Mutations in a nanobody designed against the toxin RelE

The target is the bacterial addiction module toxin RelE.

Target sequence: MTQPLIVRAEAEADLAASKLWYDEQHEGLGARFVEEVDATFRRIEANPMAFSFVRGKLRRALVQRFPFGVFYVLTEPHIVVAAVLHAARDPRLWGKRQGAAR

Starting nanobody, numbered sequentially rather than by an antibody scheme: QVQLVESGGGLVQPGGSLRLSCAASGITSPSYNIGWYRQAPGKQRELVARSTSRILKNYADSVKGRFTISRDNDKSTVYLQMNSLKPEDTAVYYCNIEVLYDDNDDVEESWGQGTQVTVSS

All structures and binding outcomes described here are computational predictions, and none has been measured experimentally.

The first variant combines N33F in CDR1 with D105N in CDR3. In the starting nanobody, Asn33 hydrogen-bonds to the backbone of target Leu5 and rests against Ile6, while Asp105 forms a salt bridge with target Arg8 and touches Thr75. The variant ranks far lower than the start. It cannot be placed reliably on RelE, so no contacts show which mutation is responsible.

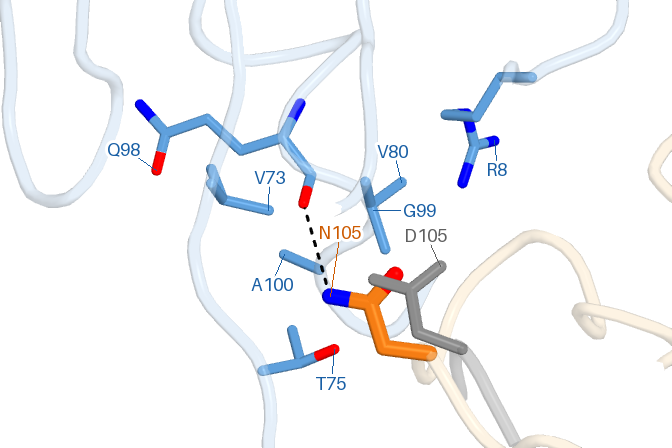
D105N near target Arg8 and Thr75, with the old side chain gray, the new one orange and target residues blue. The close-ups each come from a single predicted structure, whose polar contacts are dashed; the text counts only contacts that most of the models share.

T52D changes a CDR2 threonine that only grazes target Leu5, Val7 and Phe41. It comes out behind the starting design in the prediction. Its binding geometry is uncertain, but a carboxylate would plausibly be costly to strip of water beside these nonpolar side chains.

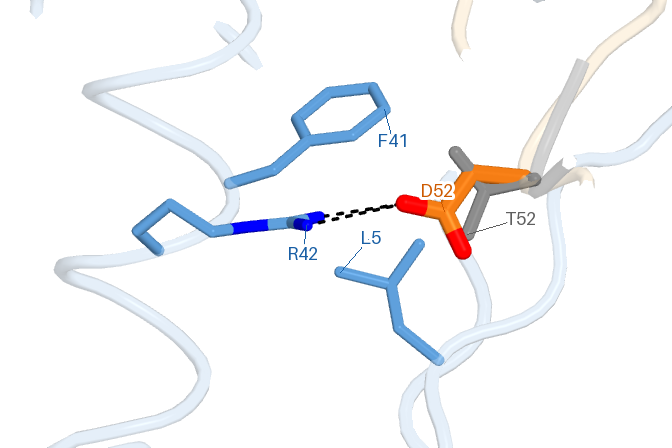
T52D with target Leu5, Phe41 and Arg42.

In CDR3, E98H replaces a glutamate in marginal contact with target Pro4 and Ile6. The mutation is predicted to strengthen binding, and this variant becomes the current lead. His98 packs against both residues, suggesting that a ring suits this nonpolar patch better than a carboxylate. Elsewhere, CDR2 gains contacts with target Val7, Glu12 and Phe41, while CDR1 gives up some packing.

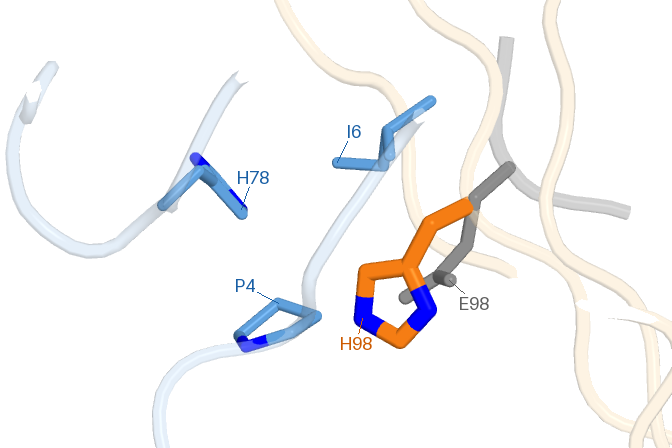
E98H with target Pro4, Ile6 and His78.

R50D and I55K both fall in CDR2, where Arg50 forms a salt bridge with target Glu45 and Ile55 lies against target Leu15, Ala16 and Val34. The pair ranks far worse than the current lead and yields no dependable model of the complex. Either mutation could hurt, since one points an acid toward another acid and the other brings a charge onto a hydrophobic surface.

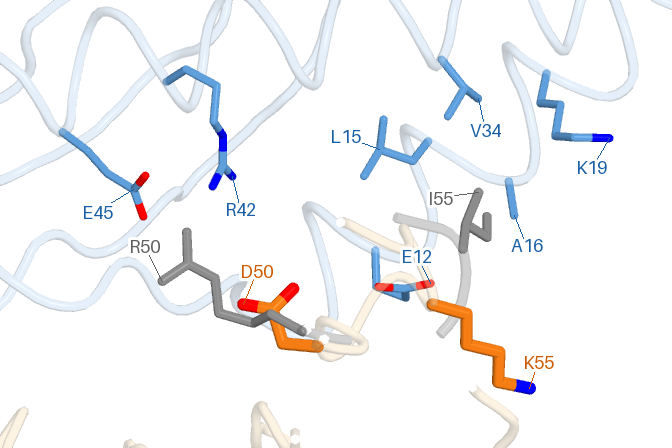
R50D and I55K laid onto the current lead's pose, with target Leu15, Ala16, Val34 and Glu45.

The next variant pairs R50G, again replacing the partner of target Glu45, with N58F, at a CDR2 asparagine that skims target Arg42. It ranks lower. Gly50 makes no lasting contact, and Phe58 engages target Arg42 no more than the asparagine does. Loss of the salt bridge is a likely cause, although the two mutations are not separated.

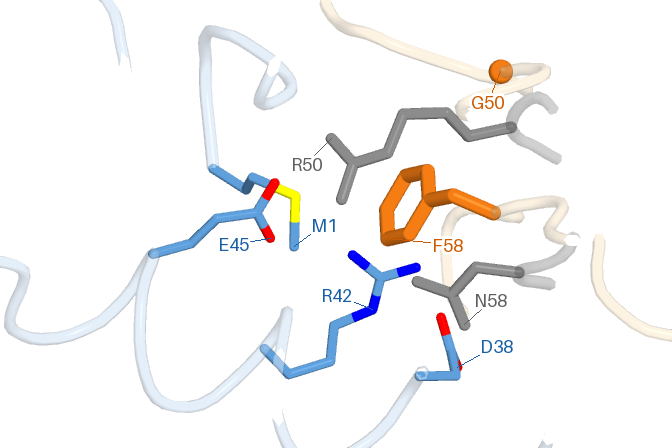
R50G and N58F with target Asp38, Arg42 and Glu45.

L56K alters a CDR2 leucine seated among target Leu15, Val34, Asp38 and Phe41, and V107T alters a CDR3 valine touching target Ile6 and His78. Together they are predicted to weaken binding greatly. Lys56 reaches target Glu45 for a salt bridge but retains only Phe41 of its former neighbors, and Thr107 loses target Ile6. The new ion pair apparently cannot repay the lost hydrophobic packing.

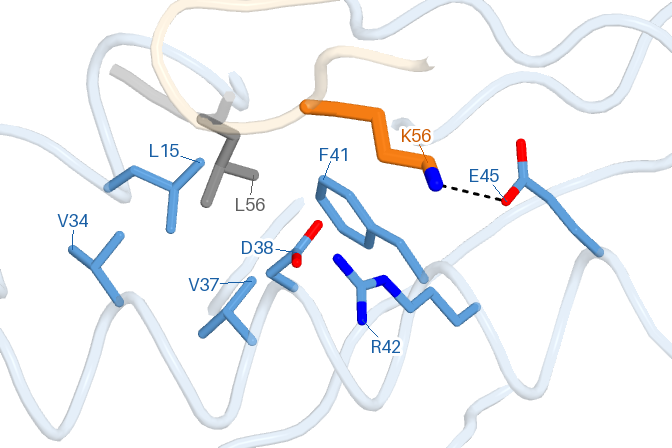
L56K with target Leu15, Val34, Asp38, Phe41 and Glu45.

D106E lengthens a CDR3 acid that has no stable contact with RelE. The ranking is essentially unchanged. Glu106 also stays clear of the target, as might be expected of a conservative mutation outside the interface, and it is not carried forward.

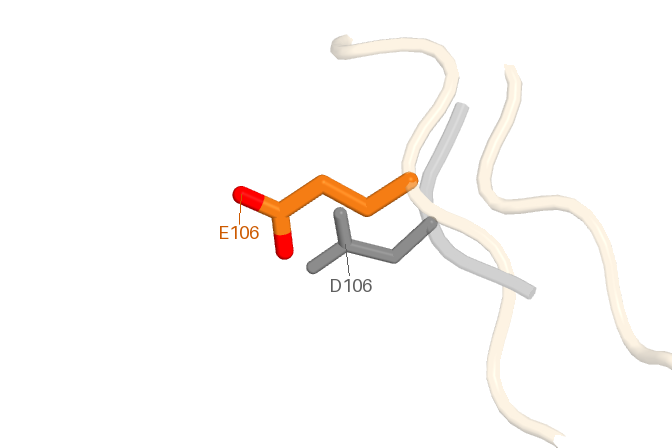
D106E, with no target residue close enough to be drawn.

S53R and D105T are tried together. In CDR2, Ser53 touches target Val7 and hydrogen-bonds to Glu12, and in CDR3, Asp105 pairs with target Arg8. The variant comes out level with the current lead, which is retained. Arg53 only brushes target Glu12, and Thr105 trades the salt bridge for contact with target Thr75. The nanobody shifts, and new CDR1 packing against target Arg8 and Ala9 may offset the losses.

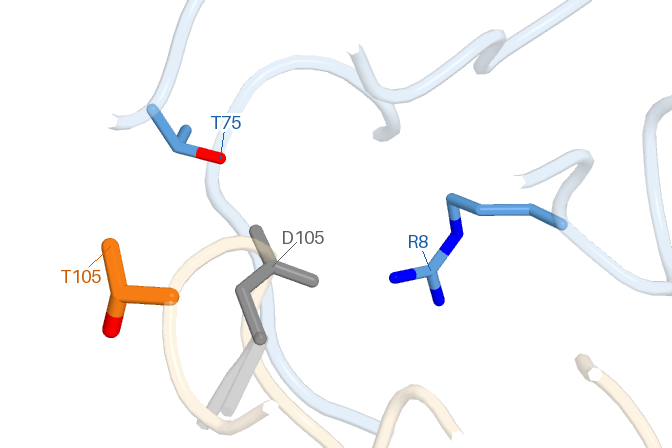
D105T with target Arg8 and Thr75.

H98N and L100Q change the CDR3 histidine covering target Pro4 and Ile6 and the nearby leucine covering target Ile6, Arg8 and Val80. This combination is expected to hurt. Most of the packing persists, Gln100 hydrogen-bonds to target Arg8, and that arginine's salt bridge moves from nanobody Asp105 to Asp102. Polar amides may simply be poorer partners for this largely nonpolar surface, even when they reach it.

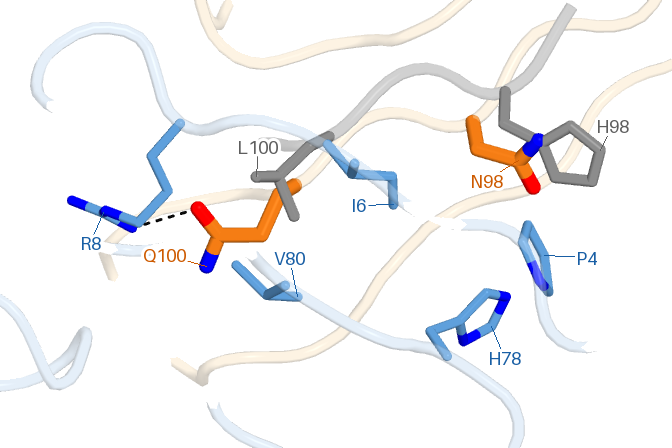
H98N and L100Q with target Pro4, Ile6, Arg8 and Val80.

T52I replaces the CDR2 threonine, now resting on target Leu5 and Phe41, while D102E extends a CDR3 aspartate that scarcely reaches target Arg8 and Ala9. The variant ranks higher, and both mutations join E98H in the current lead. Ile52 lies against target Phe41. Glu102 packs along target Arg8, forms a salt bridge with it and hydrogen-bonds to the backbone of Ala9. The longer reach at 102 and the more hydrophobic side chain at 52 could each contribute.

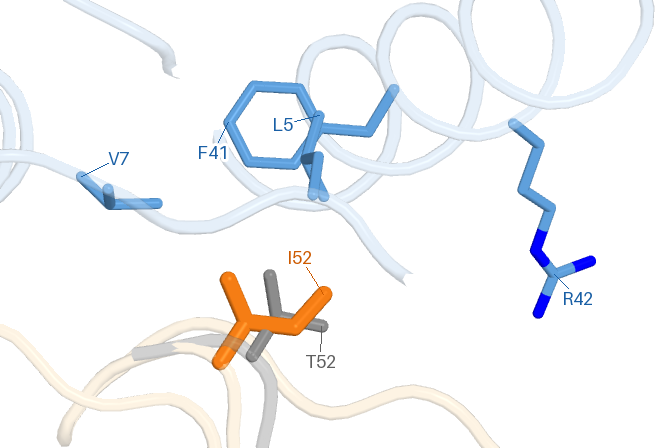
T52I with target Leu5, Val7 and Phe41.

S53T and L100K act on the serine that hydrogen-bonds to target Glu12 and the leucine over target Ile6, Arg8 and Val80. The prediction puts this variant behind. Thr53 touches target Val7 and Glu12 without the hydrogen bond. Lys100 bonds to the backbone of target Arg102 but leaves Ile6 and sits close to the positive Arg8, which loses its salt bridge to nanobody Asp105. Repulsion is a plausible cause, with the change at 53 possibly adding to it.

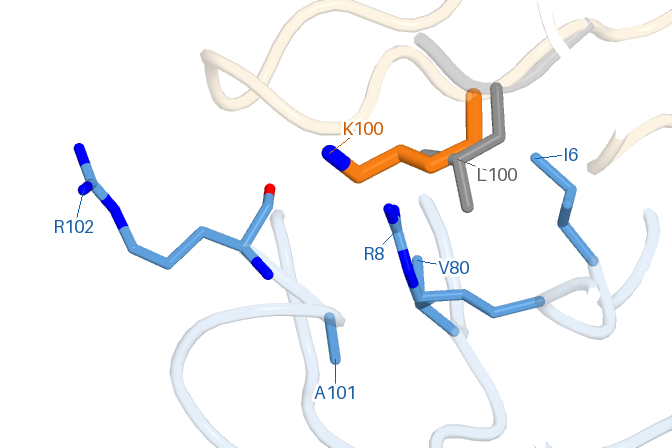
L100K with target Ile6, Arg8, Val80 and Arg102.

E109N removes a charge from a CDR3 position with no persistent target contact. It ranks about the same and is not kept. Asn109 likewise finds no partner, so this side chain seems to matter little to the interface.

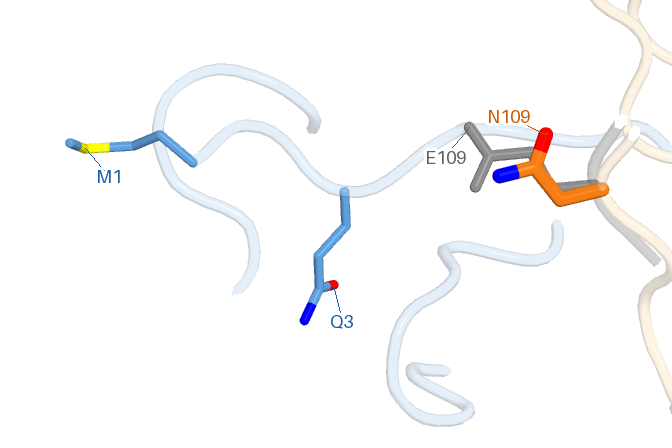
E109N with target Met1 and Gln3.

N33T in CDR1 comes with R54A in CDR2. Asn33 hydrogen-bonds to the backbone of target Leu5, and Arg54 uses its own backbone to bond to target Glu12. Predicted binding is about unchanged, and the current lead stands. Both bonds survive, probably because threonine offers a substitute polar group and a backbone bond does not need the arginine side chain.

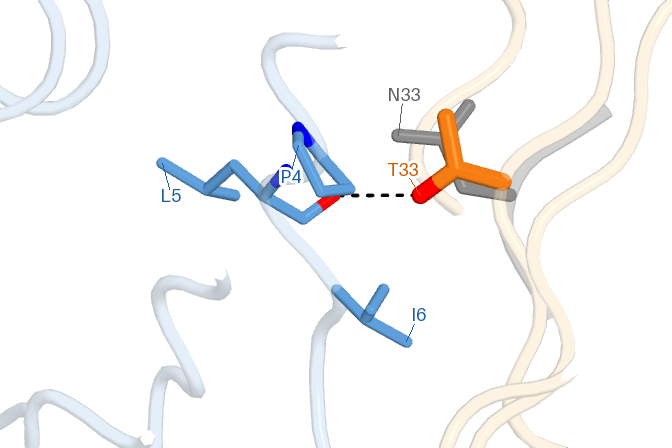
N33T with target Pro4, Leu5 and Ile6.

E102Q and D105N turn the CDR3 acids paired with target Arg8 into amides. The variant ranks alongside the current lead without replacing it. Both residues now hydrogen-bond to that arginine, Gln102 through its backbone, and Gln102 also bonds to target Glu10 and the backbone of Ala9. Neutral hydrogen bonds appear able to stand in for the salt bridges, which casts suspicion on N33F in the first variant.

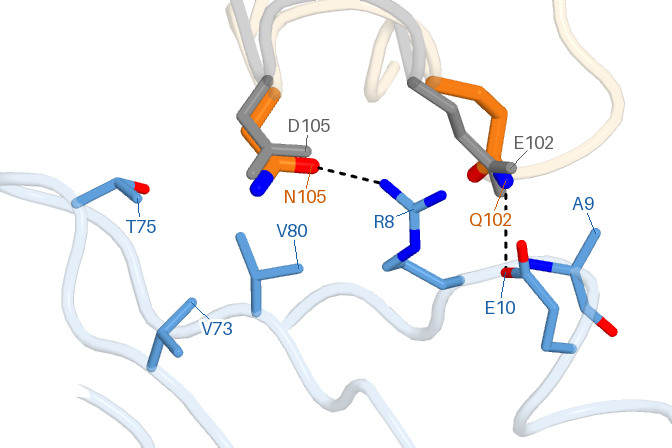
E102Q and D105N with target Arg8, Ala9, Glu10 and Thr75.

L56I reshapes the leucine among target Leu15, Val34, Asp38 and Phe41, while H98E reverts the histidine that covers target Pro4 and Ile6 and now bonds to Gln3. Neither gain nor loss is predicted, and the pair is set aside. Ile56 contacts target Val37, Asp38 and Phe41, Glu98 makes only glancing contact, and Glu102 loses its salt bridge. Because histidine ranked above glutamate at 98 earlier, the tie may conceal opposing effects.

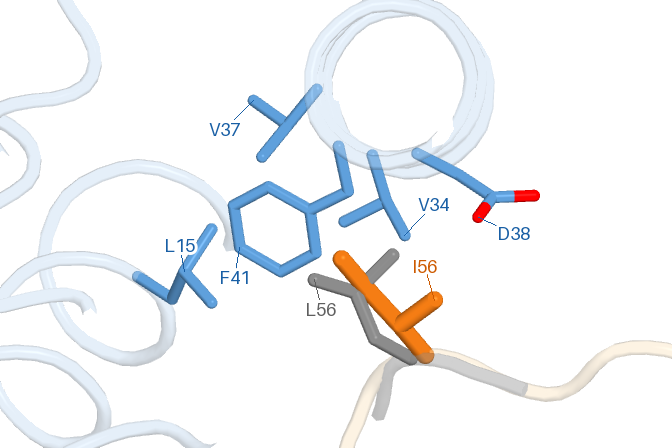
L56I with target Leu15, Val34, Val37, Asp38 and Phe41.

R54L and L56R exchange residue types in CDR2, at the arginine whose backbone bonds to target Glu12 and the leucine that packs against target Leu15, Val34, Asp38 and Phe41. The variant comes out far behind in the prediction. Leu54 keeps the backbone bond and Arg56 forms salt bridges with target Asp38 and Glu45, but the packing at 56 disappears. The nanobody moves, separating its Ile52 from target Phe41 and breaking the bond from its Ser53 to target Glu12. As with lysine, a charge at 56 seems a poor substitute for hydrophobic fit.

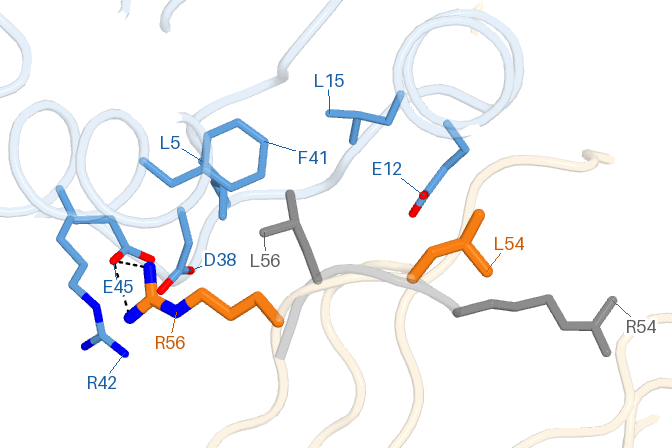
R54L and L56R with target Glu12, Leu15, Asp38, Phe41 and Glu45.

S31R enlarges a CDR1 serine that hydrogen-bonds to the backbone of target Ala9. It is predicted to weaken binding. Arg31 touches target Ala9 and forms a salt bridge with Glu12, but the backbone bond is gone, as is the bond from nanobody Ser53 to that glutamate. The arginine may be competing for a partner that CDR2 already serves well.

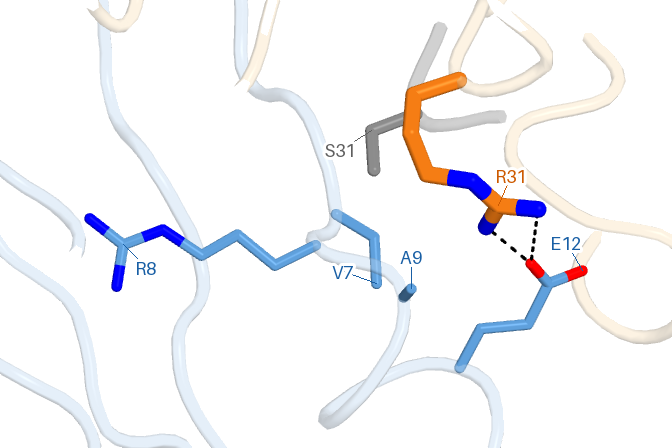
S31R with target Val7, Arg8, Ala9 and Glu12.

L56I is next combined with V107I, changing the leucine on target Leu15, Val34, Asp38 and Phe41 and the valine on target Ile6 and His78. This variant ranks better and becomes the current lead. Ile56 keeps the leucine's neighbors and adds target Val37, while Ile107 keeps the valine's partners. Nanobody Ile55 gains packing and a backbone bond with target Glu12, although Leu100 loses target Val80. A closer hydrophobic fit is the likely reason, but neither mutation is tested alone.

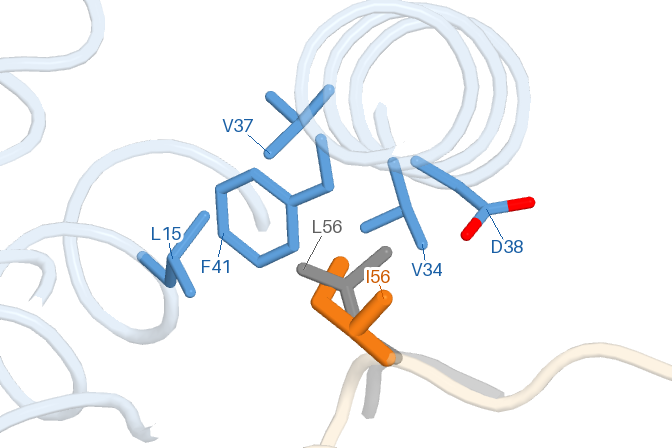
L56I among target Leu15, Val34, Val37, Asp38 and Phe41.

The best design overall carries T52I, L56I, E98H, D102E and V107I. It ranks far higher than the starting nanobody, and its interface is modeled with confidence.

Final sequence: QVQLVESGGGLVQPGGSLRLSCAASGITSPSYNIGWYRQAPGKQRELVARSISRIIKNYADSVKGRFTISRDNDKSTVYLQMNSLKPEDTAVYYCNIHVLYEDNDDIEESWGQGTQVTVSS

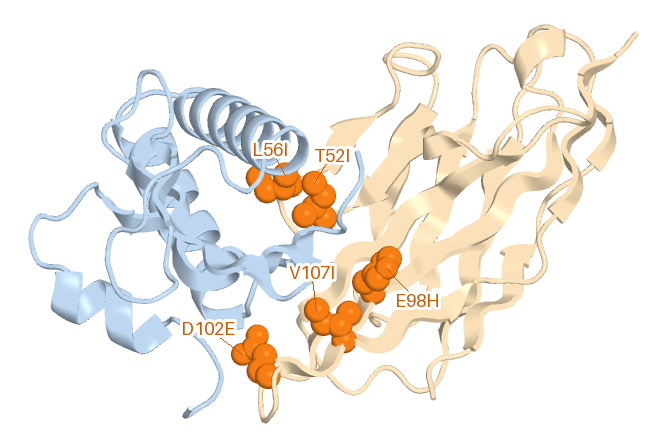
The final complex, with RelE pale blue, the nanobody pale orange and the side chains that differ from the start as orange spheres.

The predictions favor a binder that covers two largely nonpolar surfaces of RelE. On the helices, aliphatic side chains at CDR2 positions 52, 55 and 56, all isoleucine in the final design, meet target Leu15, Ala16, Val34, Val37 and Phe41. On and beside the strands, CDR3 does best with histidine at 98, leucine at 100 and an aliphatic residue at 107, gathered around target Ile6.

Polar contacts complete the modeled interface. The favored residues are serine at 31 and a small hydrogen-bonding side chain at 33 for the target backbone, arginine at 50 for target Glu45, and glutamate or glutamine at 102 for target Arg8 and Ala9. Nanobody Ser53 suits target Glu12, though it is not indispensable, and positions 54, 105, 106 and 109 tolerate at least some substitution.

The predictions disfavor variants with charges at 52, 55, 56 or 100, bulky residues at 31 or 33, or no arginine at 50, although much of this evidence comes from paired mutations. In particular, a new salt bridge is not expected to help when it displaces hydrophobic packing or well-placed hydrogen bonds.